Designing a minibinder for prophage minor tail protein Z

How can a small protein grip a surface that offers both greasy helices and the polar backbone of a strand? Prophage minor tail protein Z (GPZ) from Negativicutes poses this problem to a 66-residue binder modelled with one strand and two helices. All structures and binding effects here are computed estimates that experiments would have to confirm.

Target sequence: MIEIDASALDRAEEMLKGIPGAAKKAVNSAAKRTVRGAKKDAVQKVKERYTIKPSYITRTMSFDWGGGSFGFSSKGRVNDLAYFKHNPGKVPQRRPATGKYLYSQVIKGEGGTIAHAFLAKMRSGHIGVFQRAGHGASNTSLPIEKLSGPSTPQMLESPAVSSFIQRKMEERLAVNVEHEVNAFLMGYRK

Starting binder, the first working design: MYDFKYIFSKGDKGEIFFLKLLLNRLKNILKRKKSDPSTPPETIIFLIIVIKLLEKMIKKMEKENK

Computed backbone of the complex, before any changes:
Amino acid sequence: MIEIDASALDRAEEMLKGIPGAAKKAVNSAAKRTVRGAKKDAVQKVKERYTIKPSYITRTMSFDWGGGSFGFSSKGRVNDLAYFKHNPGKVPQRRPATGKYLYSQVIKGEGGTIAHAFLAKMRSGHIGVFQRAGHGASNTSLPIEKLSGPSTPQMLESPAVSSFIQRKMEERLAVNVEHEVNAFLMGYRK
Amino acid sequence: MYDFKYIFSKGDKGEIFFLKLLLNRLKNILKRKKSDPSTPPETIIFLIIVIKLLEKMIKKMEKENK
């Protein structure tokens, strides 16, 4: 009886010595797993709401970890409007002669036409949506401006996307911490 | 140039949250083992000691995070 109690205390103290280190490792693992999953959720949510080609989302994104912080970020300029759904979908063989419209849809289901806009290929081979400036003054020889839609950071910041990311982050963190507790207990299982 | 950043700090609260979840799981295990007549007495004593020491550790960590 006395020896059994002393053995139980020794086992308990040995387990407790490992707990602070195990807690730190478990939180780090759960946090990284959570951030990786939440980044996937964020990309999926942007794809559901915007017509942007998916590679233009993911190429701007990176993970940020270190110093007790975990997260992901996106950095970038505004996206070319050509990265979003548009009609015509291909560069015409000749530039339209009449004040033609380009149909553009940035947010799914919310498309419209842009007056004097057209799809064209640059010397570099880059395809963009352009518009002639100077409406109502002189319209020949006017400068051409490349049109843009929202940047990937702007799409992620939108309330529908950002609130979704926060909710998914919280859900995934809870599940992943629970998984780490289970893994820790399995190491002490008989 | 535009920036979006979503960062959370595991910080002080993440480790406490893990330990509290572990504590709750150990309490449930103890309840189940007490109900099982085949459980060795030293297992019961072990769980009681671990639970008490873990509660003390959590209280200490909560004080240090103020």

1. Q: Would changing phenylalanine 4 to isoleucine and leucine 47 to tyrosine make the binder better? A: Probably, yes, by prediction. On the binder's strand, Ile4 keeps the backbone hydrogen bond to target Ser74 but gives up target Phe72. Binder Tyr6 leaves target Met169, meets Phe72, and hydrogen-bonds to Ser162 and the Leu156 backbone, perhaps using the freed room. Position 47, in the second helix, makes no lasting contact either way. Both substitutions enter the working design.

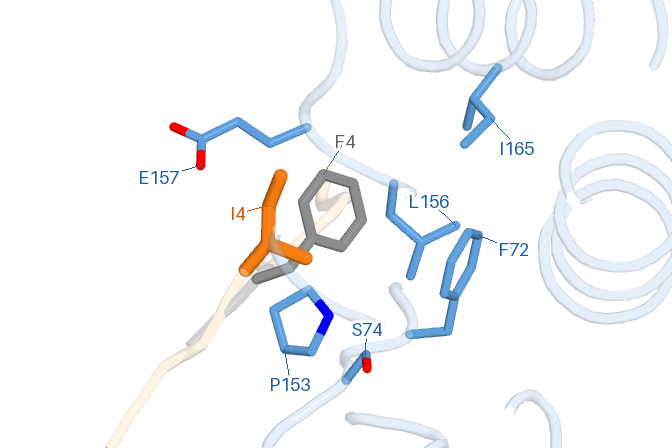
Phenylalanine 4 to isoleucine near target Phe72, Ser74 and Leu156, with the old side chain gray, the new orange and target residues blue. These views use one predicted model apiece and draw its polar contacts as dashes; the text counts only contacts that most of the models share.

2. Q: Should I expect lysine 10 to glutamine, arginine 25 to leucine and isoleucine 45 to phenylalanine to leave binding intact, or change it? A: Leave it intact, the prediction says. In the binder's loop, Gln10 loses target Asn28 but keeps a backbone bond to Gly68, which needs no particular side chain. Leu25 cannot hydrogen-bond to target Asn182, and Phe45 only grazes the target. None is kept.

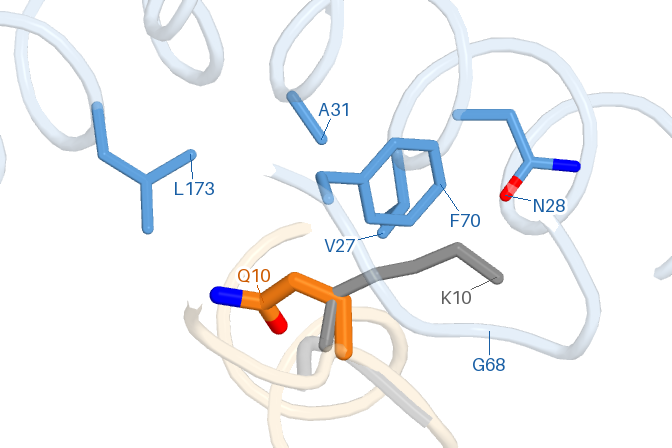
Lysine 10 to glutamine near target Val27, Asn28 and Gly68.

3. Q: Would a variant with arginine 25 to tyrosine, lysine 33 to tyrosine and leucine 53 to methionine outcompete the working design? A: No, it is predicted to lose. Binder Tyr25 hydrogen-bonds to target Glu178, Tyr33 finds no steady partner, and Met53 still meets target Leu16. Elsewhere the first helix loses contact with target Ala23, Lys24 and Val177, so the ring may unsettle it. All are dropped.

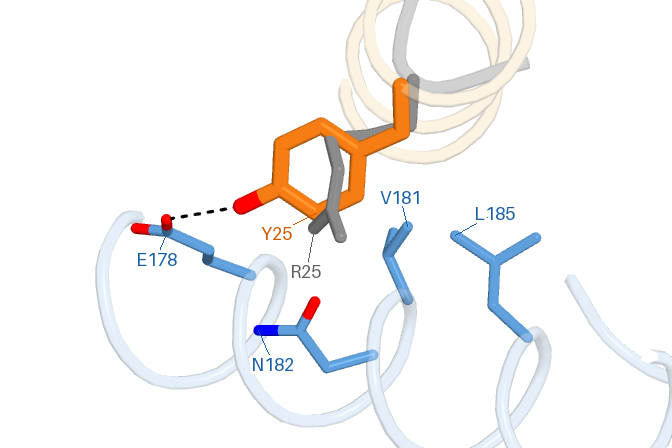
Arginine 25 to tyrosine beside target Glu178, Val181, Asn182 and Leu185.

4. Q: Do leucine 22 to phenylalanine and phenylalanine 46 to alanine improve, impair or maintain binding? A: They likely impair it severely; no reliable complex is predicted. Binder Leu22, in the first helix, had nestled against target Ile19, Val181, Phe184 and Leu185, while Phe46, in the second, covered Ala8, Arg11 and Ala12. Crowding one patch or uncovering the other could be responsible. Neither is kept.

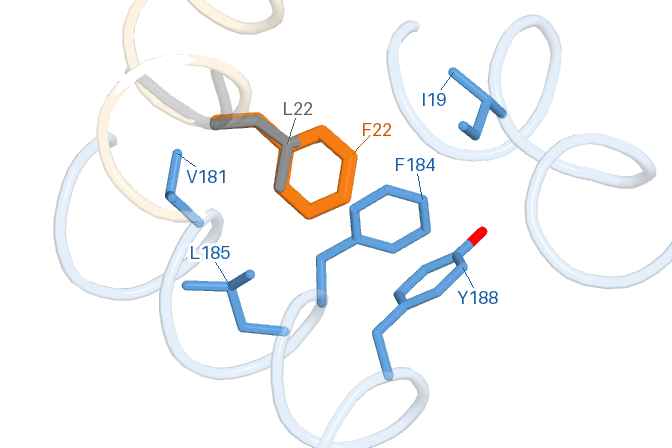
Leucine 22 to phenylalanine among target Ile19, Val181, Phe184 and Leu185.

5. Q: Would phenylalanine 17 to leucine and leucine 21 to valine make the binder better? A: Probably, yes, in the model. In the first helix, Leu17 still rests on target Val177, while Val21 switches from Val177 to Val181. Smaller greasy side chains may let the helices fit together more comfortably, though the contacts, some lost elsewhere, give no clear explanation. Both are carried forward.

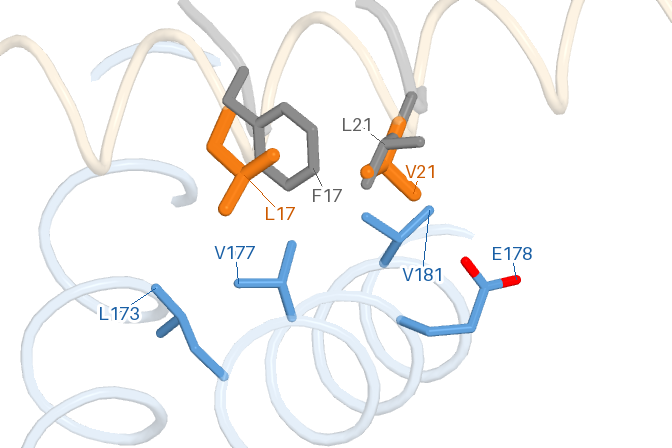
Phenylalanine 17 to leucine and leucine 21 to valine beside target Val177 and Val181.

6. Q: Should I expect leucine 26 to lysine and isoleucine 49 to valine to leave binding intact, or change it? A: Change it, and much for the worse, by prediction. Binder Lys26 brings a charge against greasy target Met15. In the second helix, the shorter Val49 keeps target Ala12 but no longer reaches Ala8 or Leu9. Either could be costly, and both are dropped.

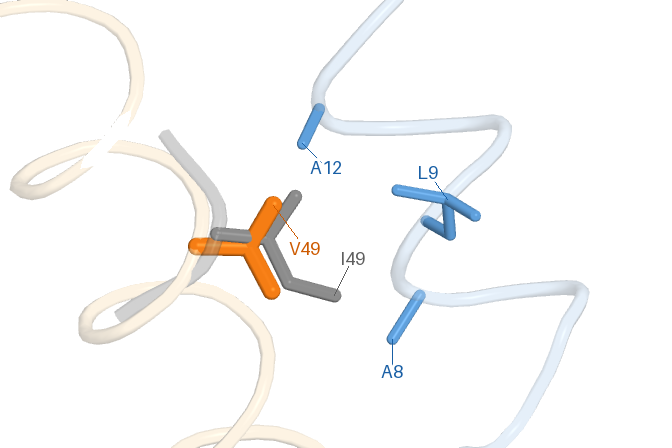
Isoleucine 49 to valine facing target Ala8, Leu9 and Ala12.

7. Q: Would a variant with tyrosine 2 to isoleucine and isoleucine 7 to aspartate outcompete the working design? A: Plausibly not; they are predicted to be evenly matched. The binder's strand rearranges, so Ile2 bonds to the target's Ser74 backbone and covers Pro153, Leu156 and Glu157, as binder Ile4 did. That replacement may offset losing the ring. Position 7 stays marginal, and the working design stands.

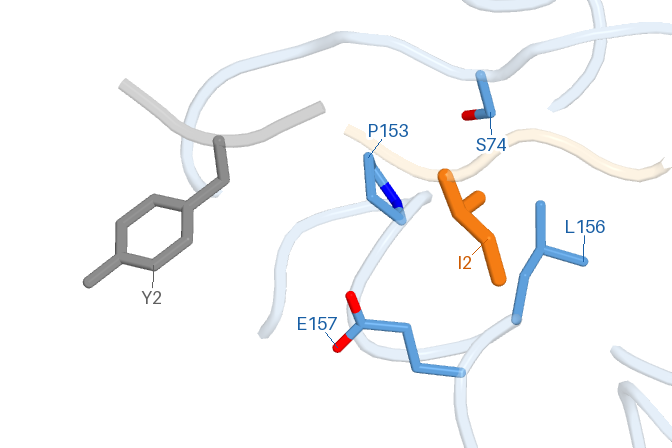
Tyrosine 2 to isoleucine near target Ser74, Pro153 and Leu156, with the old binder overlaid on the new pose.

8. Q: Do methionine 1 to asparagine and tyrosine 6 to isoleucine improve, impair or maintain binding? A: They are expected to impair it. At the binder's tip, Asn1 only brushes target Gly76 and Arg77. Ile6 keeps its backbone bond to target Phe72 but loses Ser162, Gln166, Met169 and the bond to Leu156. A short, branched side chain may underfill this pocket. Neither is kept.

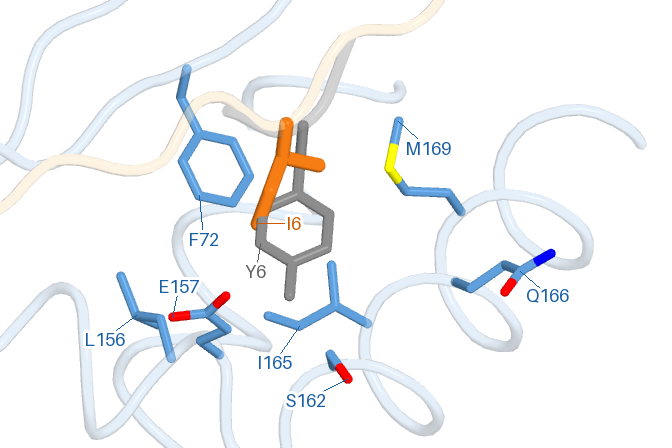
Tyrosine 6 to isoleucine among target Phe72, Ser162, Ile165 and Met169.

9. Q: Would glycine 14 to serine and leucine 26 to phenylalanine make the binder better? A: Probably not; it looks worse in the prediction. Both first-helix positions gain contact, Ser14 with target Val27 and Phe26 with Met15 and Leu185. However, binder Tyr6 loses target Met169 and binder Phe18 loses Phe184, so the added bulk may displace good packing. Both are dropped.

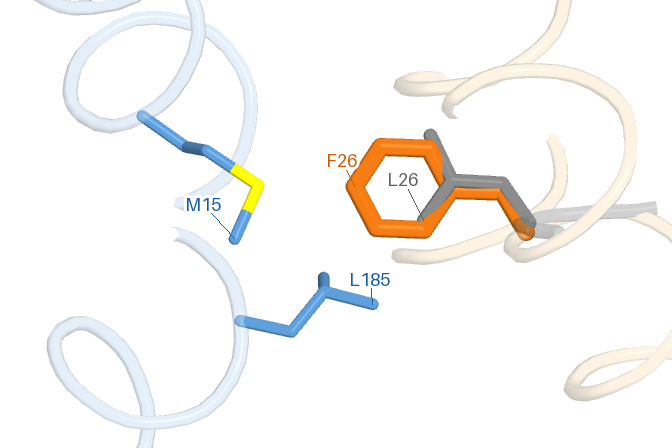
Leucine 26 to phenylalanine beside target Met15 and Leu185.

10. Q: Should I expect phenylalanine 18 to glycine and isoleucine 49 to leucine to leave binding intact, or change it? A: Change it, greatly for the worse; the model finds no convincing arrangement. Binder Phe18 had bridged target helices, touching Ala23, Ala26, Glu180, Val181 and Phe184. Glycine removes that bridge and tends to loosen helices, making it the likelier cause, although Leu49 could fit target Ala8, Leu9 and Ala12 poorly. Neither is kept.

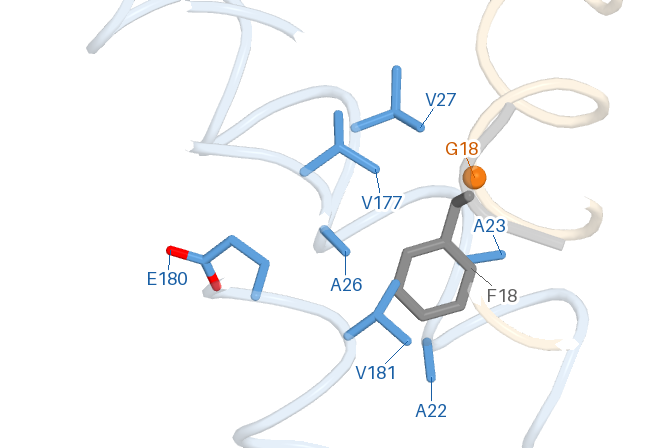
Phenylalanine 18 to glycine among target Ala23, Ala26, Glu180 and Val181.

11. Q: Would a variant with tyrosine 6 to phenylalanine and isoleucine 7 to leucine outcompete the working design? A: Plausibly not; the prediction has them level. Binder Phe6 lacks the hydroxyl's hydrogen bonds but lies against target Phe72, Leu156, Ser162 and Ile165, while Leu7 settles on target Gly71. Together with candidate 8, this suggests that the ring matters more than the hydroxyl. The working design stands.

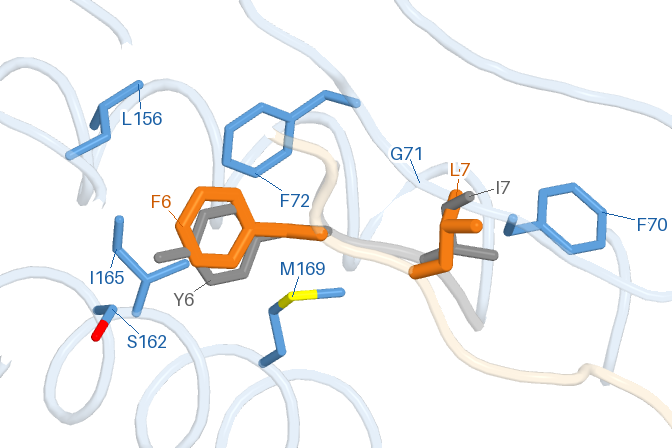
Tyrosine 6 to phenylalanine and isoleucine 7 to leucine near target Gly71, Phe72 and Ile165.

12. Q: Do tyrosine 2 to tryptophan and tyrosine 6 to isoleucine improve, impair or maintain binding? A: They likely impair predicted binding greatly. The binder's strand slides by two residues: Trp2 pairs with target Ser74, Ile4 with Phe72 and Ile6 with Phe70. Trp2 takes over the side-chain hydrogen bonds of Tyr6, but binder Met1 leaves target Gly76 and Arg77. The shifted pairing apparently fits less well, and both are dropped.

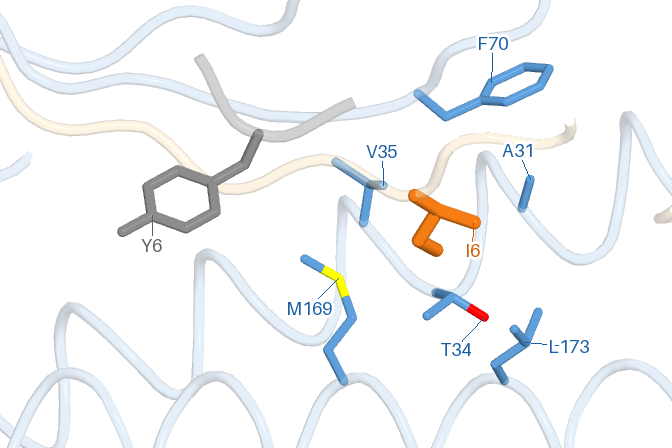
Tyrosine 6 to isoleucine near target Thr34, Phe70, Met169 and Leu173, with the old binder overlaid on the new pose.

13. Q: Would tyrosine 2 to serine and tyrosine 47 to histidine make the binder better? A: Probably not; it is computed to be worse. Binder Ser2 adds hydrogen bonds to target Gly76 and Ser151 but loses Val78 and Gln154. Small polar contacts seem a poor substitute for nonpolar bulk here. His47 loses only a faint touch on target Lys190. Neither is kept.

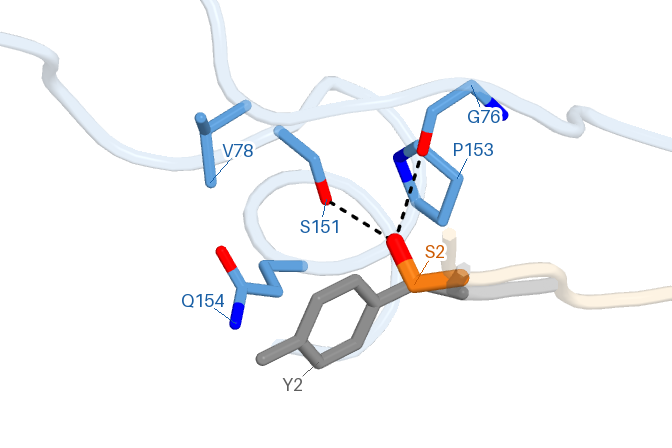
Tyrosine 2 to serine near target Gly76, Val78, Ser151 and Gln154.

14. Q: Should I expect glycine 14 to isoleucine, arginine 25 to lysine and arginine 32 to glutamate to leave binding intact, or change it? A: Change it, for the better, by prediction. In the first helix, Ile14 reaches target Val27 and Leu173, plausibly filling a greasy gap. Lys25 preserves the salt bridge to target Glu178 and the hydrogen bond to Asn182, and adds packing against Val181. Position 32 stays clear of the target. Credit cannot be divided, and all three are carried forward.

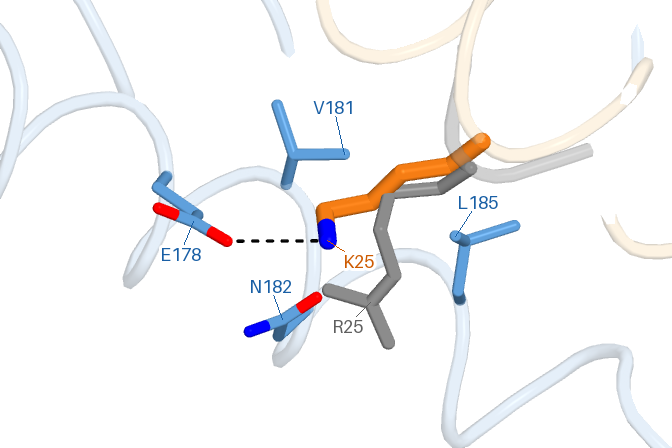
Arginine 25 to lysine beside target Glu178, Val181, Asn182 and Leu185.

15. Q: Would a variant with leucine 22 to glutamine, lysine 25 to arginine and isoleucine 45 to serine outcompete the working design? A: No, it is predicted to lose by a wide margin. Binder Gln22 puts a polar amide in a greasy pocket and loses target Ile19 and Leu185, while Ser45 hardly reaches target Ala8. Arg25 keeps its polar bonds and served in earlier working designs, so the other two are likelier causes. All are dropped.

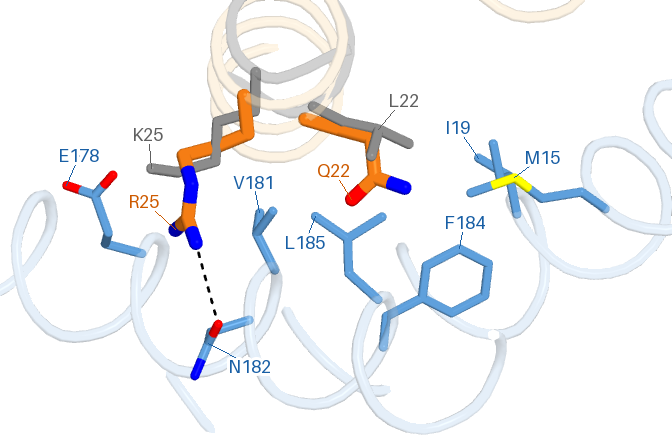
Lysine 25 to arginine and leucine 22 to glutamine near target Ile19, Glu178, Phe184 and Leu185.

Candidate 14 is the best design overall, combining the substitutions from candidates 1, 5 and 14. It is predicted to bind far better than the start, with a confidently modelled interface.

Final binder: MYDIKYIFSKGDKIEILFLKVLLNKLKNILKEKKSDPSTPPETIIFYIIVIKLLEKMIKKMEKENK

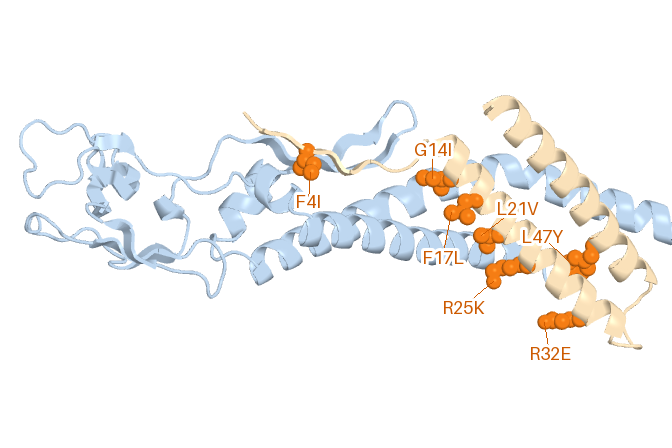
The whole final complex, with the target pale blue, the binder pale orange and side chains that differ from the start as orange spheres.

So what does this target want? The predictions favor a binder strand paired with target Phe72, Ser74 and Gly76, carrying nonpolar bulk at position 2, isoleucine at 4 and an aromatic ring at 6, followed by Phe8 against target Phe70. In the binder's first helix, they favor greasy side chains fitted to the space: Ile14, Leu17, Phe18, Val21 and Leu22. Lys25 suits target Glu178, though a positive charge there appears dispensable. In the second helix, Ile45, Phe46, Ile49, Val50 and Leu53 cover the target from Ala8 to Leu16.

Because substitutions came in groups, these preferences remain inferences. The predictions argue against stripping the rings from binder positions 6, 18 or 46, placing polar or bulkier side chains at 22 or 26, and counting on extra contacts alone to improve the fit.